Interviewer: The target is an SH3b domain-containing protein from Embleya, and the design is a 65-residue minibinder.

Target sequence: MSPVSRLLVRAGTAVVVATLALAGNASAAPHHAPPTASAAHAPGHPAGVQCNVNDDNVTYRNGPGTEYKALGTVNRGQEFDVGGQSGEWYQGDLPGIANGVWIHVGDVDC

Starting binder: SKKEELIKRMLEFLKRNAGDFSRFAIRMMIRILQNMMKKGGSGPDKFEKWFERQKRFLARRRRRR

Predicted starting complex, target first:
Amino acid sequence: MSPVSRLLVRAGTAVVVATLALAGNASAAPHHAPPTASAAHAPGHPAGVQCNVNDDNVTYRNGPGTEYKALGTVNRGQEFDVGGQSGEWYQGDLPGIANGVWIHVGDVDC
Amino acid sequence: SKKEELIKRMLEFLKRNAGDFSRFAIRMMIRILQNMMKKGGSGPDKFEKWFERQKRFLARRRRRR
Repeated sequence: MSPVSRLLVRAGTAVVVATLALAGNASAAPHHAPPTASAAHAPGHPAGVQCNVNDDNVTYRNGPGTEYKALGTVNRGQEFDVGGQSGEWYQGDLPGIANGVWIHVGDVDC
Repeated sequence: SKKEELIKRMLEFLKRNAGDFSRFAIRMMIRILQNMMKKGGSGPDKFEKWFERQKRFLARRRRRR
């Protein structure tokens, strides 16, 4: 039961606006995301094997399995720098696209 | 032979550069080398092209930093 929730929905627009303004102020941080956000750039991040995607419309995911979120697709010839494996899934970096993502081994030629 | 030369070059490459590669990458590279050596495997020409790509990949990483 949330009687405040019903009132907050109608008046919540005004309260939400004030809260968002505070959150926006709190993120008056520097101009860009730090260049070291990528794990691939960290001093201890070793190179993988350079492999290639072998089919069109290959999905890359945030984890090793079809139950993990699909992040996007890539096509035949895309470089994939493979640094790990869990089951039938390689983990690696897609240069210029995403780092630390998972692709099914059947869709990758190493 | 060409296979023997490629084996020597690959082993020397790994000896010099293993610290830049994950343990997974080292194991996979050794598996690919073994496949080049076996009868009916990939053969020396394909392996050489693959090997040159790995060298270029490592050089690219080093230049970025």

How does the binder sit?

Designer: Structures and binding effects here are all computed, with no binder ever made or assayed. The binder's D20 and S22 form backbone hydrogen bonds with the target's loop residue A47, and F21 rests against it. On helix 2, F24 covers target residues 82–85 and Y90, while M28 meets the target's V49, Y90 and C110. On helix 3, Q54 bonds to the target's Q50 backbone, F57 lies against its A47, Q50 and D81, R60 pairs with its E79, and R61 reaches its H45 backbone.

Interviewer: Each step alters the parent sequence, the best binder so far. What does F21L+R64A do?

Designer: It is predicted to strengthen binding and becomes the parent sequence. Leucine only grazes the target's 46–48 loop, while A64, on helix 3, touches the target's H41 where arginine had no lasting partner. Neither substitution can be credited alone.

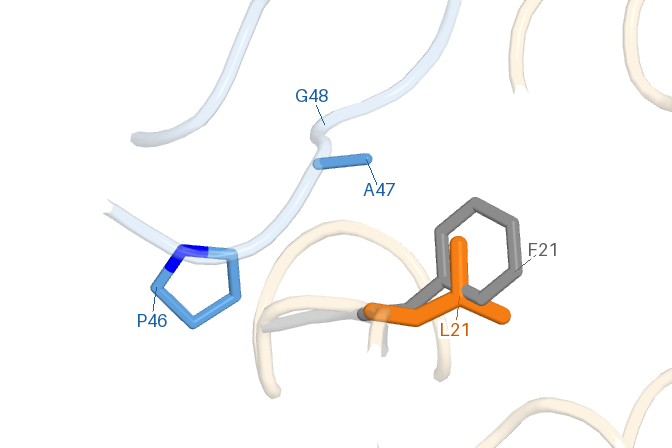
F21L beside target P46, A47 and G48, with the old side chain gray, the new one orange and target residues blue. Only one of the repeated predictions is pictured each time, with dashes for its possible hydrogen bonds; a bond that most other predictions lack is treated as absent in the text.

Interviewer: And D20F+L21W+M29V+L58W?

Designer: That is predicted to weaken binding sharply. The aromatics at 20 and 21 lie against target A47, and W58 bonds to the target's G48 backbone. But the shorter V29 nearly loses target V49, and the binder's S22 gives up a hydrogen bond to target A47. The added bulk may suit this loop poorly.

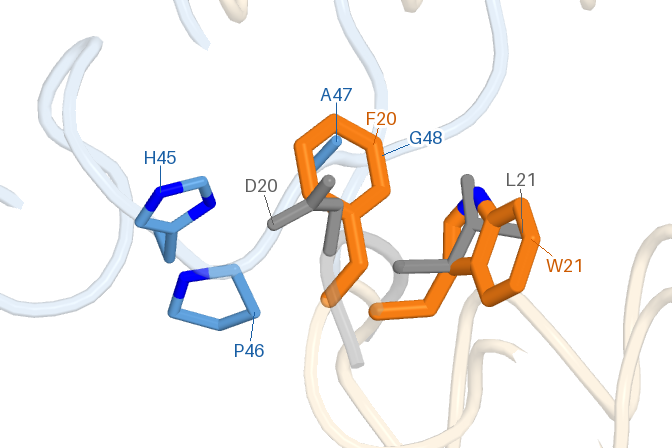
D20F and L21W near target H45, P46, A47 and G48.

Interviewer: What about R61F?

Designer: Predicted binding hardly changes, so the parent sequence stays. Arginine bonds to the target's H45 and P46 backbone and forms a salt bridge with its D81. Phenylalanine instead lies along target residues 45–47, and that packing may offset the lost polar contacts.

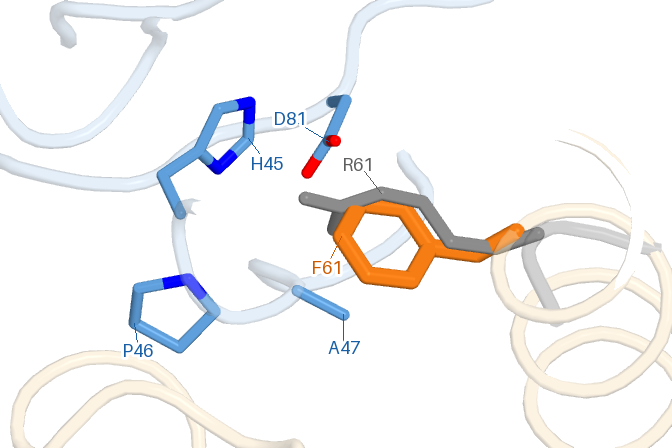
R61F with target H45, P46, A47 and D81, the old binder overlaid on the new pose.

Interviewer: How does F57Y fare?

Designer: It is predicted to improve binding and is carried forward. The ring still rests on the target's Q50 and D81, and the added hydroxyl donates a hydrogen bond to D81, the likely source of the gain. The binder's R53 also picks up a bond to target Q50.

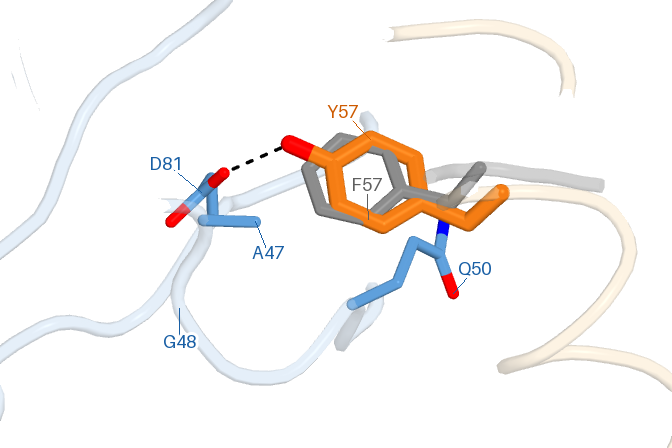
F57Y among target A47, G48, Q50 and D81.

Interviewer: Suppose we take E12R+D20E+S42A+Q54N?

Designer: The set is predicted to impair binding severely. Binder positions 12 and 42 lie off the interface, and E20 and N54 keep their predecessors' contacts. Elsewhere, W50 loses its bond to the target's C110 backbone, and R53 its bond to target Q50. Perhaps the shorter N54 repositions helix 3, but no substitution is isolated.

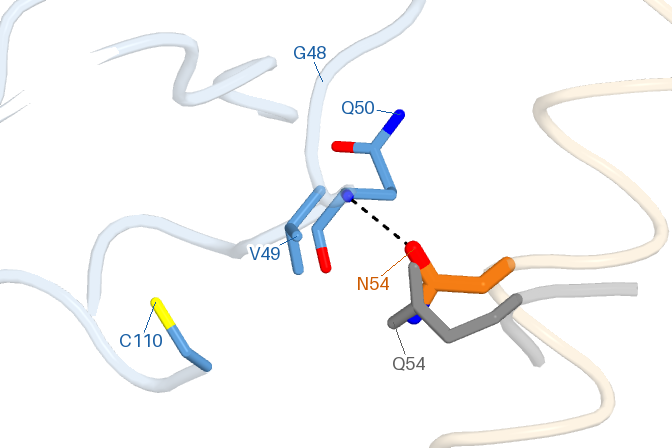
Q54N near target G48, V49, Q50 and C110.

Interviewer: And R53Q?

Designer: This one is predicted to weaken binding. From helix 3, the long arginine hydrogen-bonds to the target's Q50 and N52, whereas glutamine scarcely reaches them. The binder's Q54 also stops packing against target Q50.

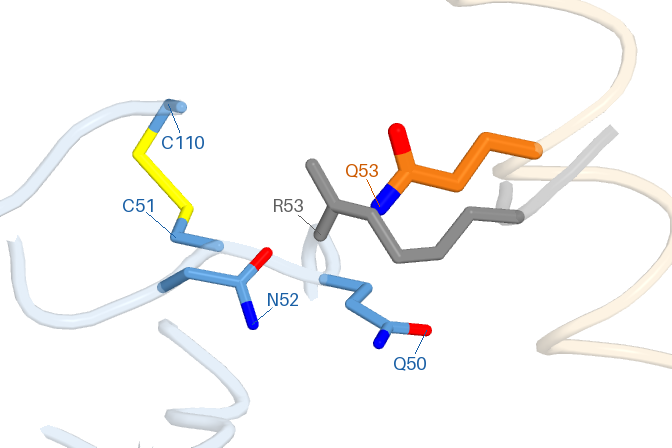
R53Q facing target Q50, C51, N52 and C110.

Interviewer: What happens with Y57E?

Designer: It is predicted to impair binding greatly, and the binder has no reliable placement. Glutamate removes the ring and hydroxyl that meet target Q50 and D81, and would put a negative charge beside that aspartate, a plausible source of repulsion.

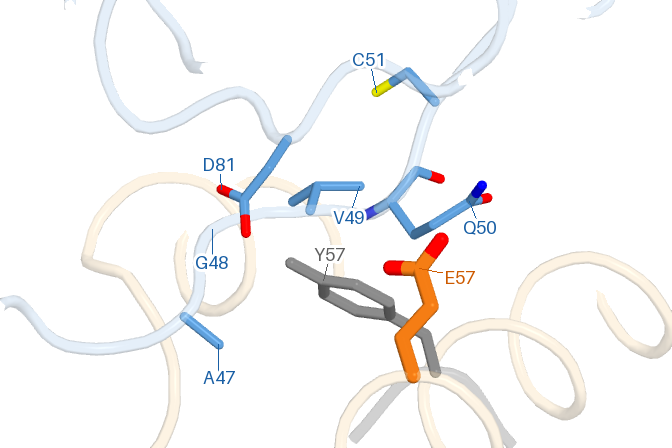
Y57E with target residues 47–51 and D81, the variant overlaid on the earlier design's pose.

Interviewer: What comes of D20E+L21F+L33M+W50F?

Designer: Together they are predicted to strengthen binding, giving a new parent sequence. On helix 3, F50 trades tryptophan's bond to the target's C110 backbone for nonpolar packing on its V49 and C110. R53 now bonds to that backbone, and R31 to target Q85. F21 regains target A47, E20 keeps the backbone pairing, and M33 stays off the interface. Some polar links go, including R61's salt bridge to target D81. The gain belongs to the whole set.

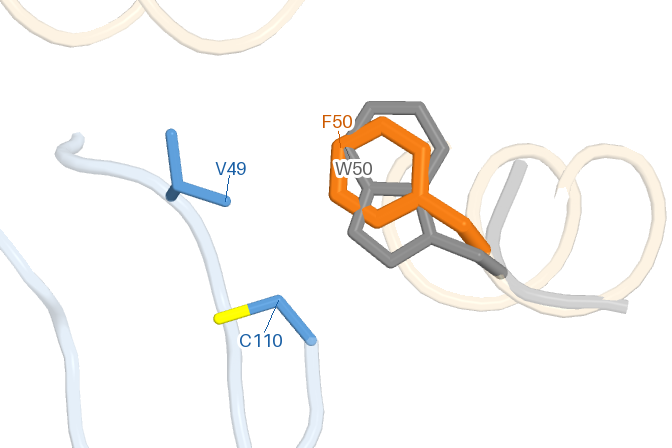
W50F against target V49 and C110, the old binder overlaid on the new pose.

Interviewer: Where does A25S+R53A lead?

Designer: The pair is predicted to weaken binding. Serine, on helix 2, adds a bond to the target's A47 backbone, but the binder's S22 loses its own. Alanine at 53 gives up the target's Q50, N52 and C110. Either change could contribute.

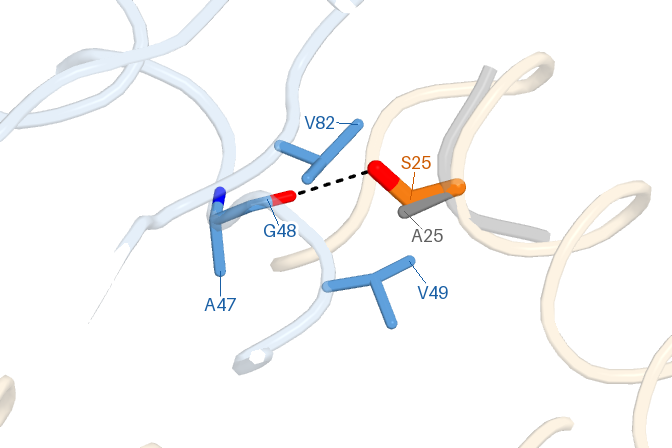
A25S near target A47, G48, V49 and V82.

Interviewer: And Q54S+R61D?

Designer: These are predicted to impair binding heavily, leaving no trustworthy pose. Serine may be too short to reach the target's Q50 backbone, and aspartate cannot donate arginine's bond to its H45 and may repel its D81.

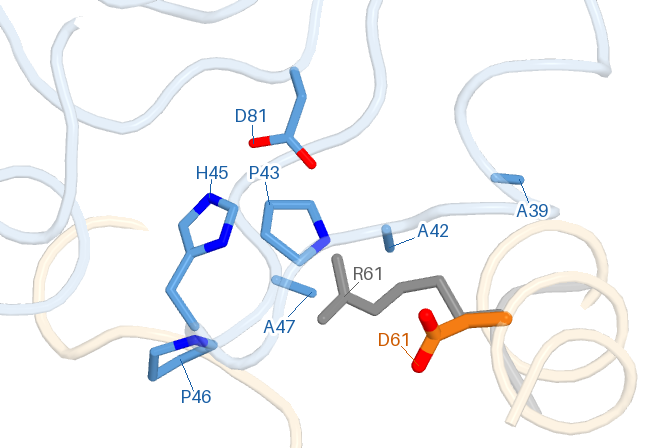
R61D with target H45, P46, A47 and D81, the variant overlaid on the earlier design's pose.

Interviewer: How about F21I+R60T?

Designer: Predicted binding stays about level, and the parent sequence is unchanged. Isoleucine just brushes the target's loop, and threonine drops the salt bridge to its E79. Other contacts return, including the binder's R61 with target D81, and may compensate.

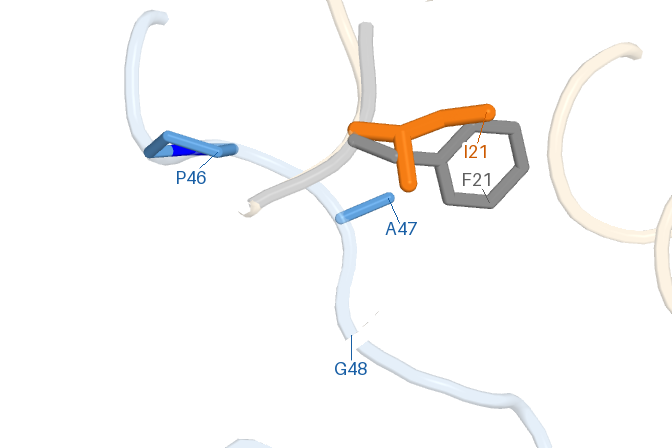
F21I beside target P46, A47 and G48.

Interviewer: What does L11M+R31D bring?

Designer: There is no appreciable change in predicted binding, so neither is kept. Position 11, on helix 1, has no steady target contact either way. Aspartate loses R31's hydrogen bond to target Q85, suggesting that bond is dispensable.

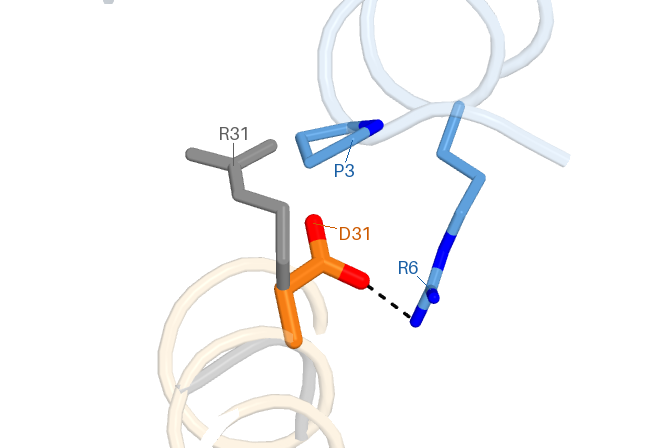
R31D with target P3 and R6, the old binder overlaid on the new pose.

Interviewer: And R61Y?

Designer: Tyrosine is predicted to weaken binding substantially. Yet it still bonds to the target's H45 backbone and lies against its P46 and A47. The contacts don't explain this, especially as phenylalanine was tolerated in an earlier parent sequence.

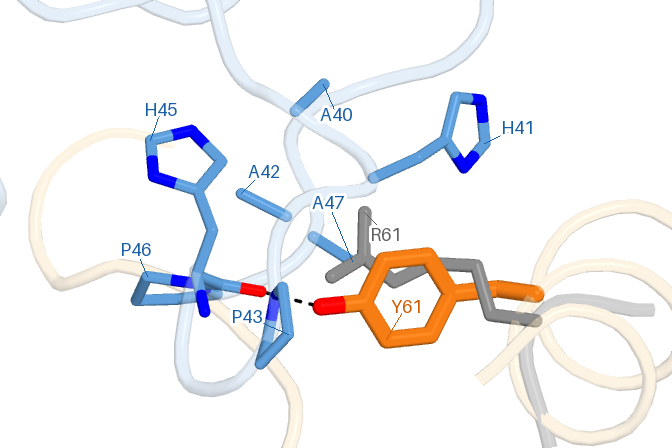
R61Y alongside target residues 40–43 and 45–47.

Interviewer: What is the effect of F50V+R60K?

Designer: It is predicted to impair binding. Lysine preserves the salt bridge to target E79, while the smaller valine keeps target C110 but loses V49. Reduced packing seems the likelier cause, though the substitutions come together.

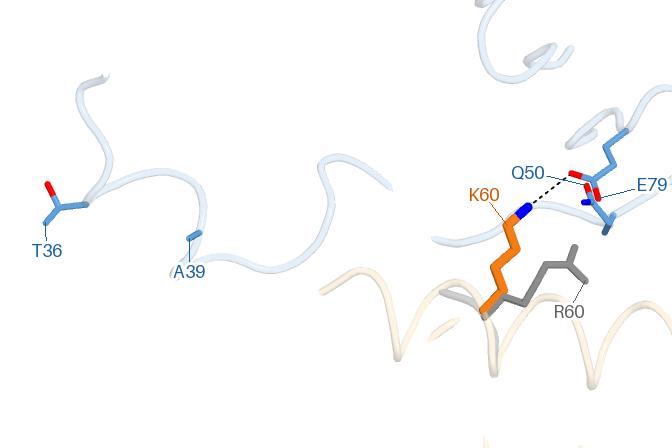
R60K near target T36, A39, Q50 and E79.

Interviewer: Suppose the step is R53T+R60E?

Designer: Predicted binding is much the same, and the parent sequence stands. Threonine still touches target Q50 but loses the bonds to N52 and C110, and glutamate puts a like charge near target E79. The contacts don't account for this tolerance, but it suggests neither arginine is indispensable.

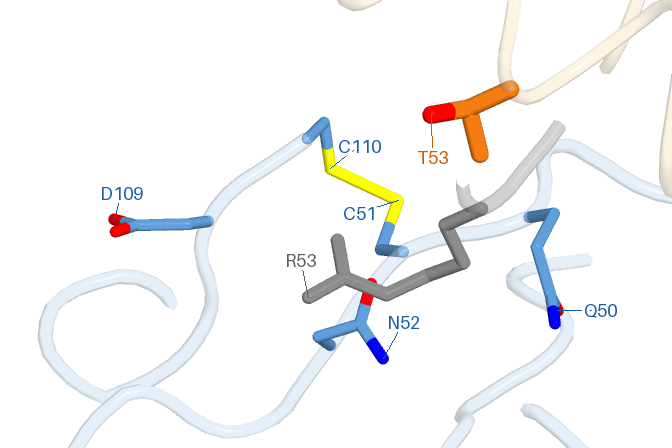
R53T among target Q50, C51, N52, D109 and C110.

Interviewer: And M28V+R53Q?

Designer: This combination is predicted to weaken binding dramatically. Valine holds only target V49, where the long, flexible methionine also reaches Y90 and C110. Glutamine keeps target Q50 and N52 but loses the C110 backbone. R53Q alone cost less in an earlier parent sequence, so M28V probably adds to the loss.

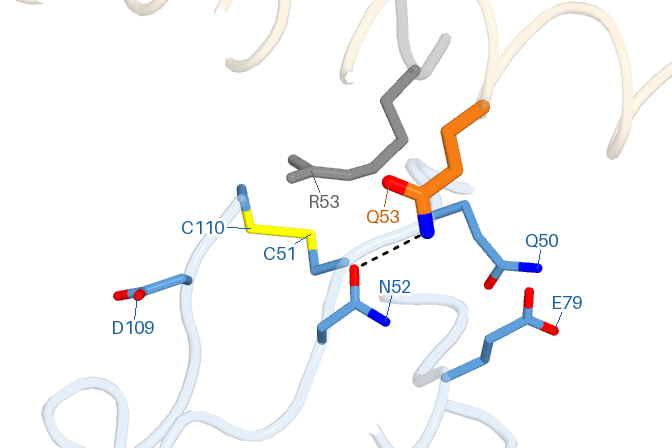
R53Q with target Q50, C51, N52, E79, D109 and C110.

Interviewer: What about R61H?

Designer: Histidine is predicted to impair binding markedly. It loses arginine's hold on the target's H45 and A47, makes no lasting contact of its own, and the binder shifts position.

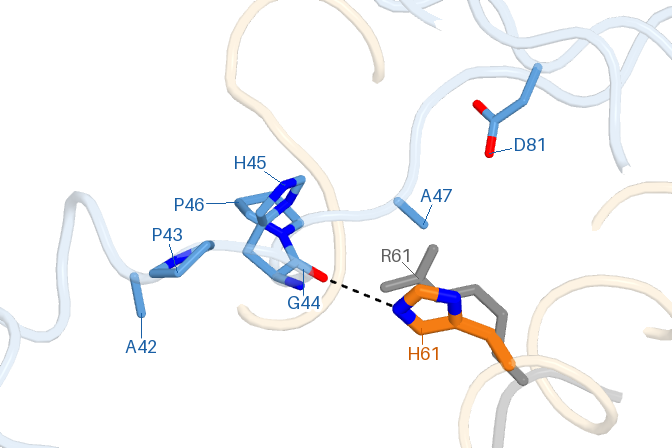
R61H near target residues 42–47 and D81.

Interviewer: Which design comes out best overall?

Designer: The parent sequence from the eighth step. It differs from the start by D20E+L33M+W50F+F57Y+R64A, with position 21 back at phenylalanine. It is predicted to bind far more strongly than the starting design, with a confidently modelled interface.

Final binder: SKKEELIKRMLEFLKRNAGEFSRFAIRMMIRIMQNMMKKGGSGPDKFEKFFERQKRYLARRRRAR

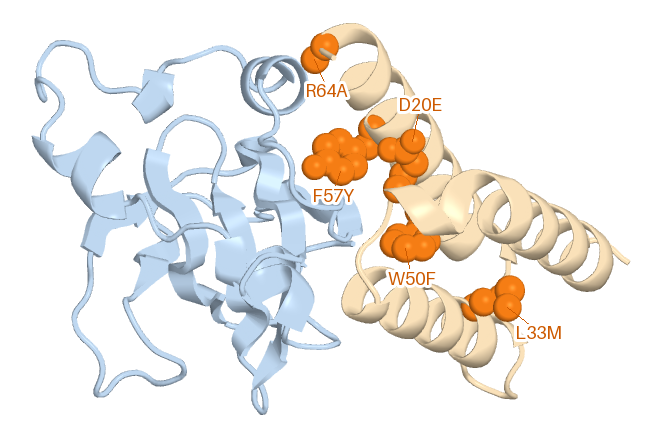
The final complex, with the target pale blue, the binder pale orange and side chains that differ from the start as orange spheres.

Interviewer: So what does this target want from a binder?

Designer: The predictions favor backbone pairing from binder positions 20 and 22 to the target's A47, and sizeable nonpolar side chains over its strands: F24 on target residues 82–85, though that position is never varied, and M28 and F50 on target V49 and C110. The clearest single gain is tyrosine at 57, which both packs and donates a hydrogen bond to target D81.

Along helix 3, they also favor glutamine at 54 for the target's Q50 backbone, and arginine at 53 and 61, although threonine at 53 alongside R60E, and phenylalanine at 61, are tolerated. The charges at binder positions 31 and 60 seem optional.

They argue against glutamate at 57, glutamine at 53, and tyrosine or histidine at 61. With less certainty, because these changes come in combinations, they also disfavor shortening 28, 50 or 54, aspartate at 61, and crowding the target's loop with several large aromatics.